# Fitting a nanobody to an Acidovorax DUF6471 protein

A tryptophan sits in a loop of the DUF6471 domain-containing protein from Acidovorax, just ahead of a helix lined with glutamates and leucines. That mix of oily and acidic surface was the site for this nanobody.

Target sequence: MNSGSDDVNALARDQVRRALTAAKNDKRWGWQEVSELLTELGIDQTPNNLTTKQSRGAFKASDFLLLLRSMGVTQLDLSTLEIPGLAPATRKVEANKKARLTKPG

Starting nanobody: QVQLVESGGGLVRTGGSLRLSCAASGSTSGLLFMKWYRQAPGLQREWIATIYRSGSRDYASSVEGRFTGSRENEETVYLYLNNLEPEDTAVYYCEVYILTTAESYWGQGTQVTVSS

Computed backbone of the complex, before any changes:
Amino acid sequence: MNSGSDDVNALARDQVRRALTAAKNDKRWGWQEVSELLTELGIDQTPNNLTTKQSRGAFKASDFLLLLRSMGVTQLDLSTLEIPGLAPATRKVEANKKARLTKPG
Amino acid sequence: QVQLVESGGGLVRTGGSLRLSCAASGSTSGLLFMKWYRQAPGLQREWIATIYRSGSRDYASSVEGRFTGSRENEETVYLYLNNLEPEDTAVYYCEVYILTTAESYWGQGTQVTVSS
């Protein structure tokens, strides 16, 4: 019997992987740059360790937040994480407010 | 608040050498990476080297063994271009990443022309 908890955890780990991949790609960085950034913050992680953690989606929450923030990410949009059994992340009223997209200057 | 100045470009014959310099000034606290790129006319900008704050260096395979980066201090890096070929002709750009602003900054470039 397959466990639904494994499927939900996989969704969350995939969100972690996607968030860090997007931040890294926006900077056009490899894991060597990420490793050097962490070293500046006093965190010793080799590129190999980071690659392993990324493939598993298995960063400590504090490290994940530090990495995103250090790469200039100031918001994490959880609305792209839809979990079976939870209310949809985006309600129709809130989605209608975004129909007129305007970029702030 | 951050200014980058590349220098050291010029005209050189095949087999010659040049030293490029990239100097950052202004609000450079937290300067983490200094990177070199080049762009030949009509081509995409190509990454060629990264010099890290630690002094570590990475190179594109197209230049490895011929180009050497070094860090003079926290705000200045050099790129030694050796054994130059006409295909190395390009504008060479420096990019810096500054941790305290989480942004990259670019210089205006320095021209390298390699004649046969």

Every structure and binding outcome here was computed, with nothing measured in a lab. At each step, a script mutated the best design so far, called the parent. Residues are numbered sequentially along each chain, without an antibody numbering scheme.

At the start, the nanobody's first binding loop, CDR1, lay against the target's tryptophan, W29, and the helix after it. CDR2 met target Q32, E33, E36 and E40, while CDR3 reached target K27, W29, L37, E40 and S70. All mutations were in the nanobody.

## 1. Y52N

Y52 in CDR2 rested against target Q32, E33 and E36. The Y52N variant was predicted to bind less strongly and was dropped. It had no reliable modelled pose, but asparagine probably covered too little of the helix to replace a ring.

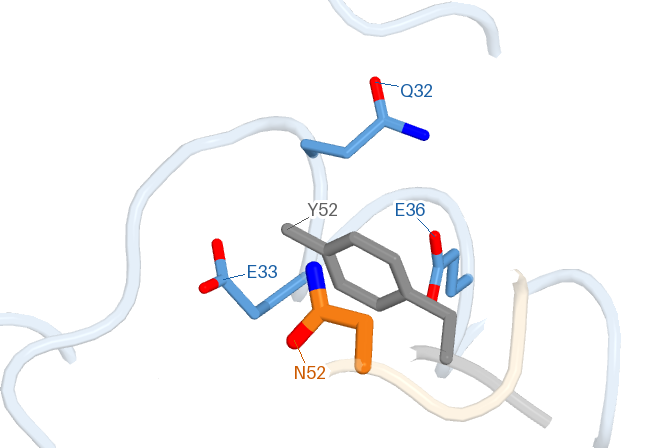
Y52N beside target Q32, E33 and E36, with the old side chain gray, the new one orange and target residues blue. Dashes in these pictures mark polar contacts in a single prediction; the description keeps to bonds found in a majority of the models.

## 2. F33L+Y52S

This step replaced both Y52 and CDR1's F33, which touched target W29, E33 and E36. Once F33L+Y52S was in the sequence, predicted affinity was far lower. No dependable pose emerged. Losing two rings may have hollowed out the interface, though the blame could not be divided.

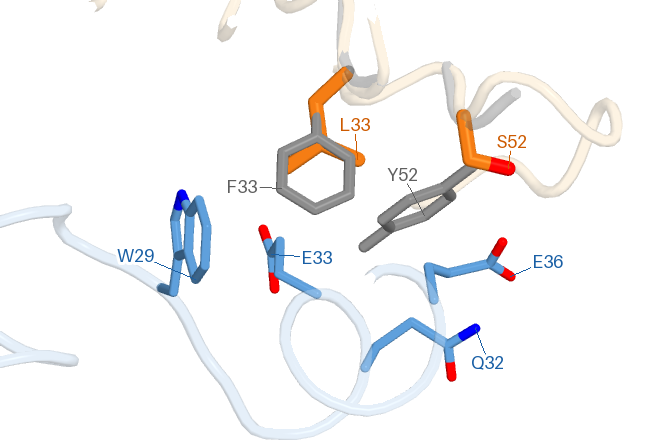
F33L+Y52S overlaid on the parent's pose, with target W29, Q32, E33 and E36.

## 3. A102D

A102 in CDR3 used its backbone to hydrogen-bond with target K27. Honestly, the A102D mutant looked like a wash in the predictions, so the parent stayed. The aspartate formed a salt bridge with K27, while nanobody Y97 lost its hydrogen bond to the target's S70 backbone. Gain and loss may have cancelled.

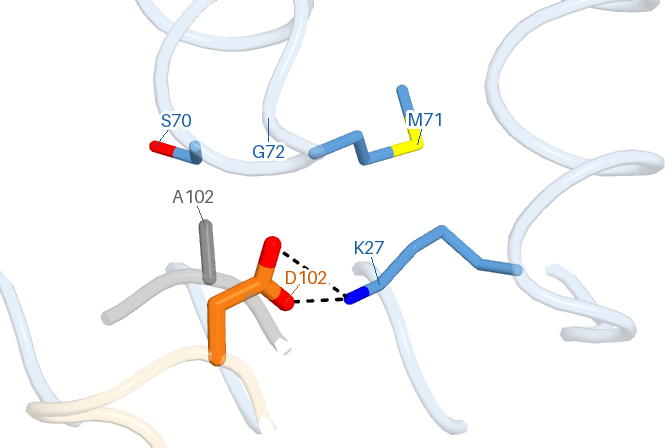
A102D with target K27, S70, M71 and G72.

## 4. F33N+T50I

F33 leaned on target W29, E33 and E36, whereas T50 in CDR2 only grazed E33. Here F33N+T50I lowered predicted binding sharply, leaving the nanobody's placement uncertain. A small polar group was plausibly a poor neighbor for the tryptophan, but T50I could also have contributed.

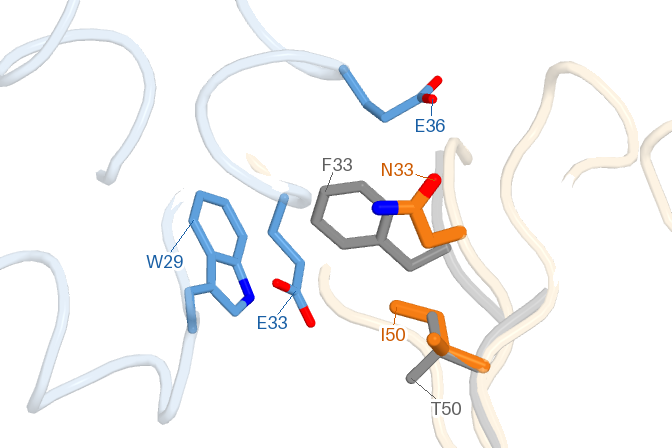
F33N+T50I overlaid on the parent's pose, with target W29, E33 and E36.

## 5. S56R

S56 in CDR2 made only glancing contact with target E36. The S56R variant was compared with the parent, and its predicted binding was judged better. The arginine settled against target Q32, probably thanks to its longer reach. Its positive charge may also have suited the acidic helix, although it formed no salt bridge. S56R was carried forward.

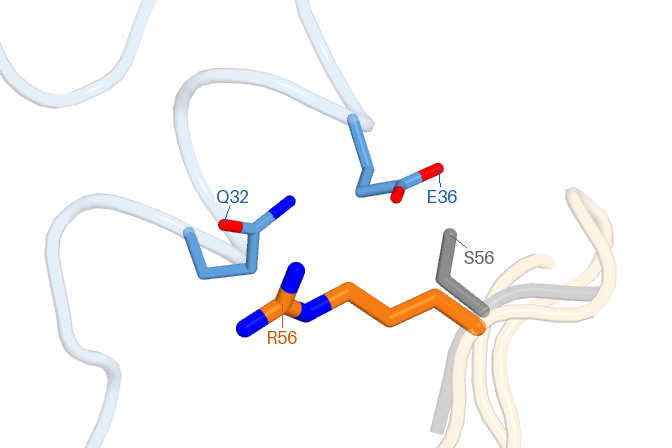
S56R with target Q32 and E36.

## 6. Y52N+Y97E

Y52 covered target Q32, E33 and E36. Y97 in CDR3 lay against target K27 and W29 and hydrogen-bonded to the S70 backbone. Y52N+Y97E made computed binding much weaker, with no trustworthy pose. Y52N alone had cost the earlier parent less, suggesting that a glutamate at 97 added damage of its own.

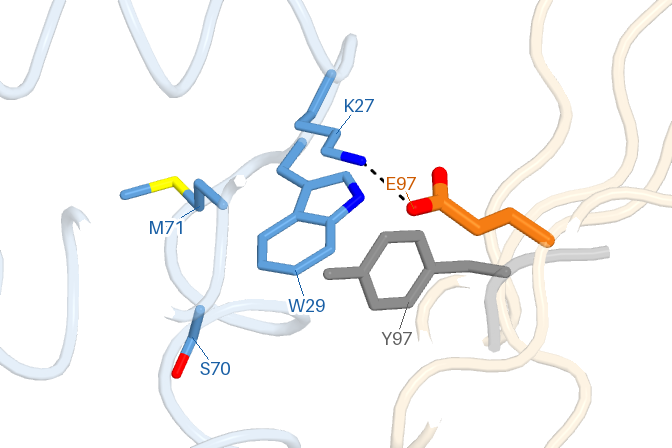
Y97E with target K27, W29, S70 and M71.

## 7. Y97K+A102H

Both original residues touched target K27, Y97 by resting against it and A102 through a backbone hydrogen bond. The Y97K+A102H variant was expected to bind far less strongly. It could not be placed reliably. Lysine may have been unwelcome near the positive K27, and it offered W29 no ring, but its effect was not separated from the histidine's.

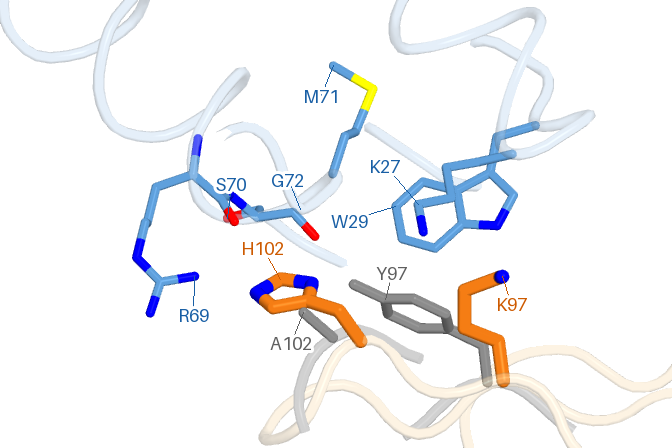
Y97K+A102H with target K27, W29 and R69 through G72.

## 8. F33P

This time F33, the neighbor of target W29, E33 and E36, changed alone. With F33P in the sequence, modelled affinity was much lower, and the binding geometry was unresolved. Proline removes the aromatic surface and restricts the backbone, so either lost contact or a distorted CDR1 could have been responsible.

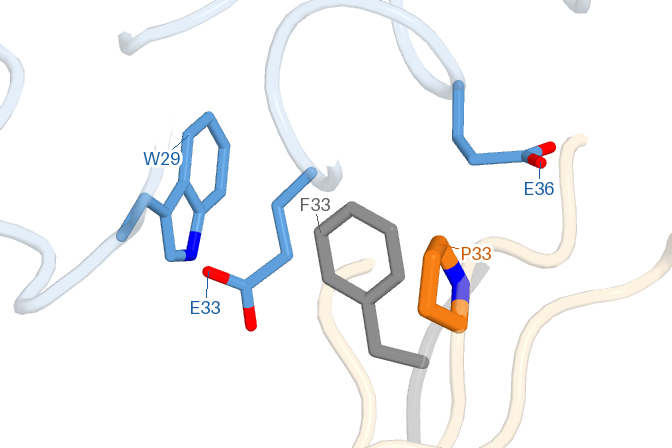
F33P with target W29, E33 and E36.

## 9. R53S+L99F

R53 in CDR2 lay against target E40 and formed a salt bridge with it, while L99 in CDR3 touched target L37. The R53S+L99F mutant looked like an improvement in predicted binding and became the parent.

S53 hydrogen-bonded to E40, and F99 covered both L37 and E40. Elsewhere, nanobody L32 traded target E40 for E36, F33 lost touch with E36, and Y97 gained a hydrogen bond to target K27. The loops may have fitted the helix better, though neither mutation could be credited alone.

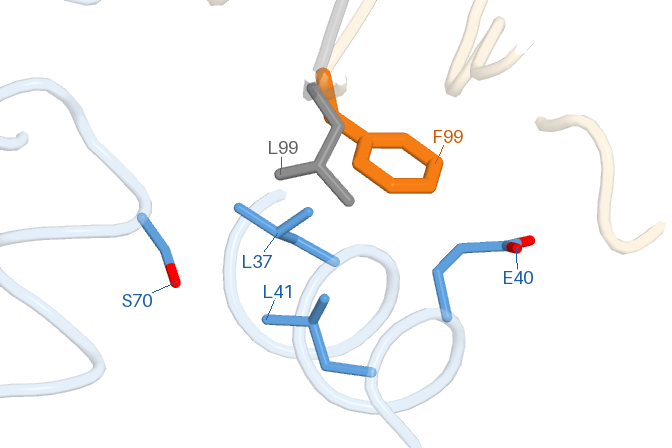
L99F with target L37, E40, L41 and S70.

## 10. Y97I

Y97 now sat against target K27 and W29, with a hydrogen bond to K27. Here Y97I cut predicted binding steeply, and no convincing pose remained. Isoleucine is hydrophobic but has neither a flat ring nor a hydroxyl, so oiliness alone was apparently not enough.

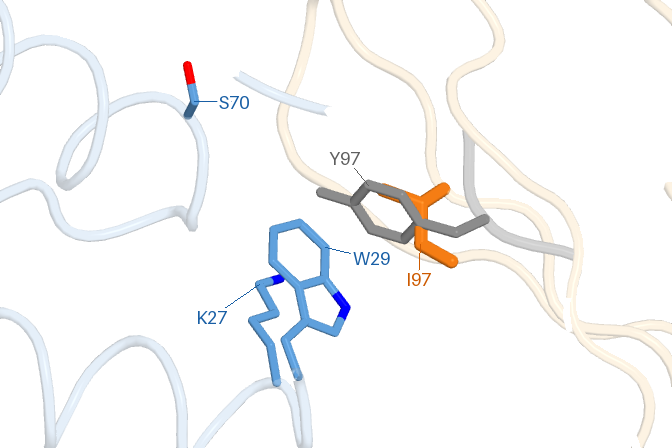
Y97I with target K27, W29 and S70.

## 11. E95Q

E95 in CDR3 had no consistent contact with the target. Set against the parent, the E95Q variant was judged far worse in computed binding. Its pose was uncertain, and the contacts did not explain the loss. Glutamine is close to glutamate in size but neutral, which hinted that the charge mattered.

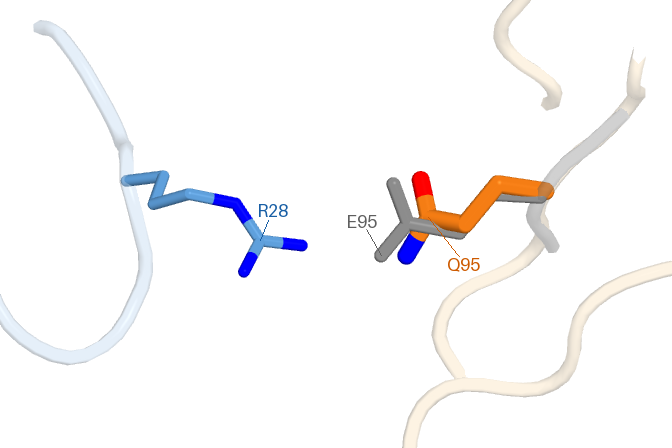
E95Q overlaid on the parent's pose, with target R28.

## 12. L32H

L32 in CDR1 nestled among target W29, E36 and L37. L32H made predicted binding much weaker. The histidine held no lasting contact with the target, and the interface shifted: F33 regained target E36, F99 reached target L41, and Y97 moved its hydrogen bond from target K27 to the S70 backbone. A polar ring probably fitted poorly into the oily spot by W29 and L37.

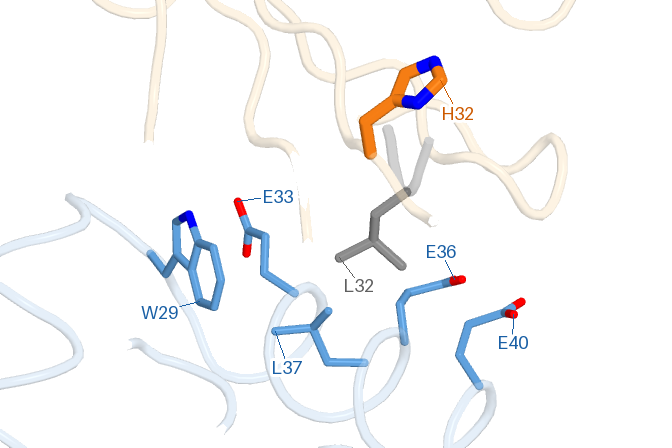
L32H with target W29, E33, E36, L37 and E40.

## 13. Y97N+A102W

Y97 touched target K27 and W29, and both it and the A102 backbone hydrogen-bonded to K27. The Y97N+A102W variant was predicted to bind much less strongly and yielded no credible pose. That fitted the earlier losses of the tyrosine, although the bulky tryptophan may have caused trouble too.

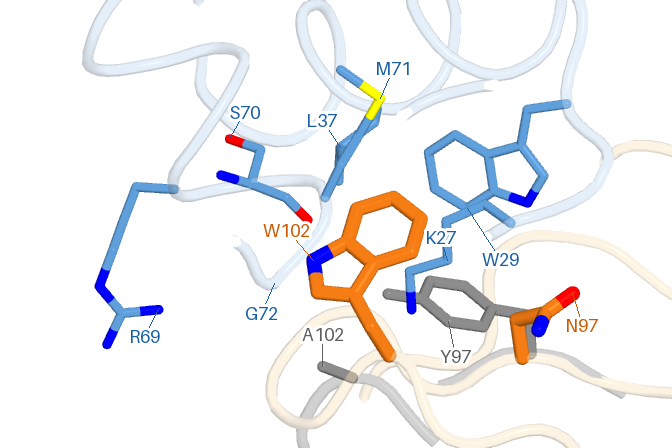
Y97N+A102W overlaid on the parent's pose, with target K27, W29, L37 and R69 through G72.

## 14. E95L

E95, still without a regular partner on the target, was swapped for a hydrophobic residue. Once E95L was in place, expected affinity was far lower. Again the pose was unresolved and the contacts gave no explanation. Both replacements removed a negative charge, which might have supported the nanobody's own loops or attracted the target from a distance.

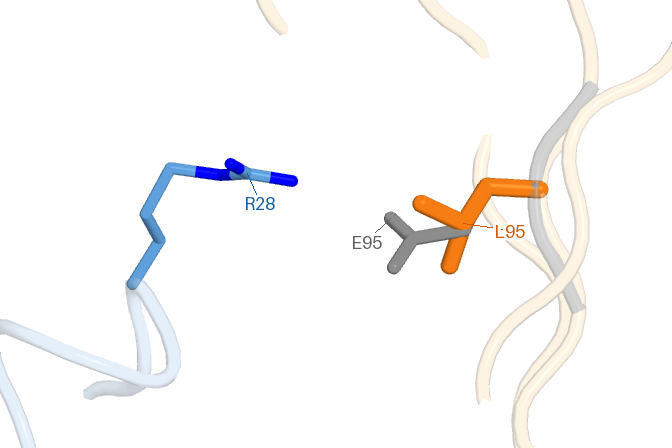
E95L overlaid on the parent's pose, with target R28.

## 15. F99I

F99 lay across target L37 and E40. In the predictions, the F99I mutant looked like an improvement, and it became the parent. Isoleucine touched the same residues, while Y97's hydrogen bond switched from target K27 to the S70 backbone. The compact, branched side chain may have seated CDR3 more comfortably, though the contacts alone did not settle why.

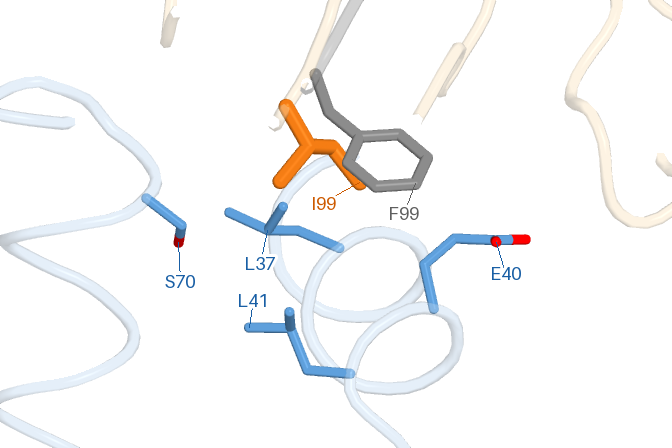
F99I with target L37, E40, L41 and S70.

## 16. Y97R

In this parent, Y97 joined target K27, W29 and the S70 backbone. Here Y97R lowered modelled binding greatly, with no well-defined pose. Arginine is long and can donate hydrogen bonds, yet like the other replacements it lacks the aromatic ring that this spot seemed to need.

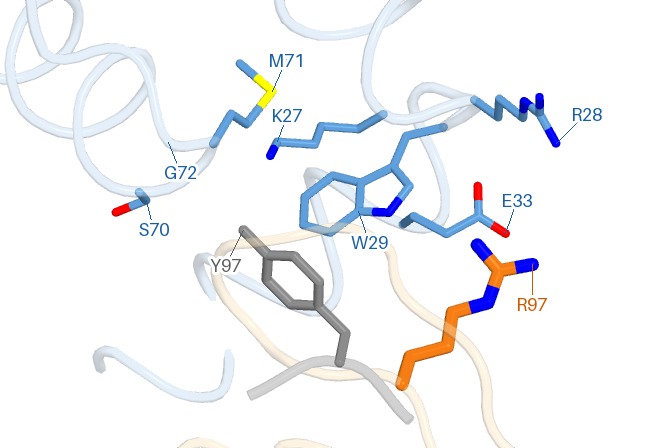
Y97R with target K27, R28, W29, E33 and S70 through G72.

## 17. Y52F

Y52 still rested on target Q32, E33 and E36, and Y52F removed only its hydroxyl. Compared with the parent, the variant's predicted binding was judged about equivalent, so tyrosine stayed. Phenylalanine kept the same contacts, suggesting that the ring did most of the work.

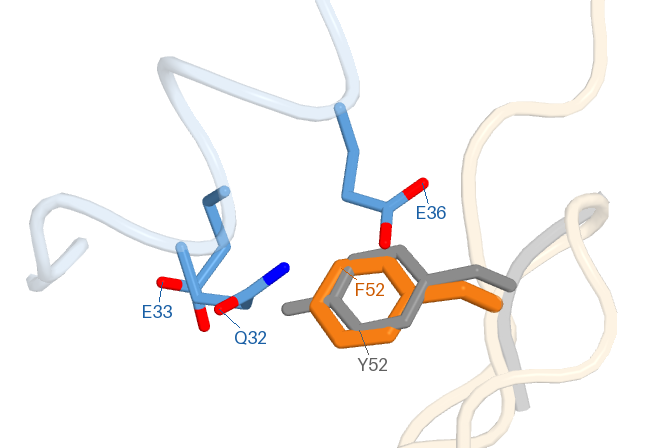
Y52F with target Q32, E33 and E36.

## 18. Y52R

This mutation put a positive charge where Y52 met target Q32 and the acidic E33 and E36. Y52R made predicted binding far weaker. The arginine kept those neighbors and even formed salt bridges with both glutamates, but nanobody L32 lost contact with target W29. Charged groups must shed water to pair up, and the bridges probably could not repay that cost along with the loss of the ring.

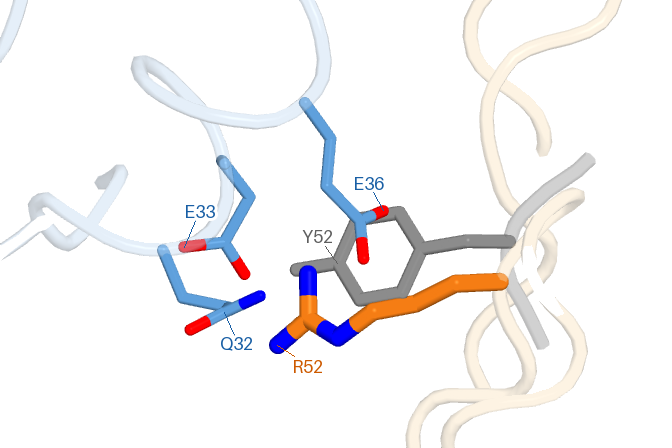
Y52R with target Q32, E33 and E36.

## 19. F33M

F33 was pressed against target W29 and E33. The F33M variant was expected to bind less strongly and was not kept. Methionine reached the same residues, but nanobody L32 lost target W29 and picked up E40. A flexible chain may have supported this hydrophobic cluster less well than a rigid ring.

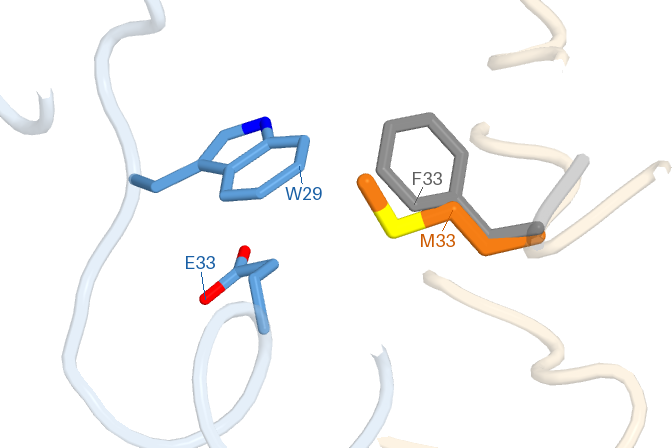
F33M with target W29 and E33.

## What this target wants from a binder

The best design came from step 15 and carried R53S+S56R+L99I. Its predicted binding was far better than the starting nanobody's, and its interface was modelled with confidence.

Final nanobody: QVQLVESGGGLVRTGGSLRLSCAASGSTSGLLFMKWYRQAPGLQREWIATIYSSGRRDYASSVEGRFTGSRENEETVYLYLNNLEPEDTAVYYCEVYIITTAESYWGQGTQVTVSS

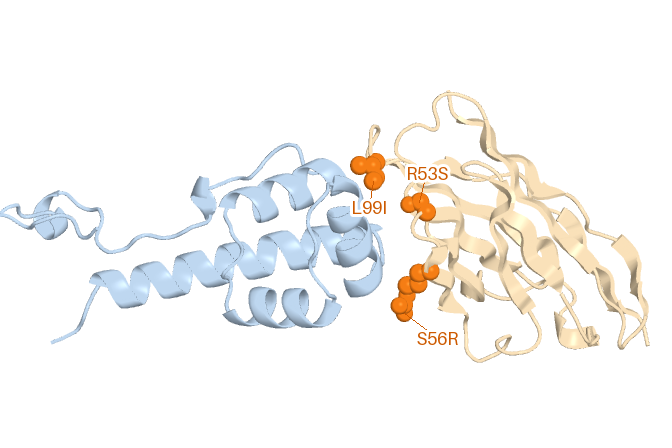
The final complex, with the target pale blue, the nanobody pale orange and side chains that differ from the start as orange spheres.

The predictions favor hydrophobic and aromatic side chains around target W29: leucine at nanobody position 32, phenylalanine at 33 and tyrosine at 97, which also hydrogen-bonds to the target's S70 backbone. Along the helix, they favor a ring at 52, either tyrosine or phenylalanine, and isoleucine over phenylalanine at 99, against target L37 and E40.

Polar residues complete the modelled interface. Arginine at 56 is preferred to serine and reaches target Q32. Serine at 53 hydrogen-bonds to target E40, though it was never tested alone. Nanobody K35 forms a salt bridge with target E33, and S54 hydrogen-bonds to target E36, but neither was varied.

The predictions argue against removing the rings at 33, 52 or 97, putting histidine at 32, or neutralizing E95, despite its lack of a steady target contact. They also discourage chasing salt bridges for their own sake: the one added at 102 brought no predicted gain, and those at 52 came with a large predicted loss.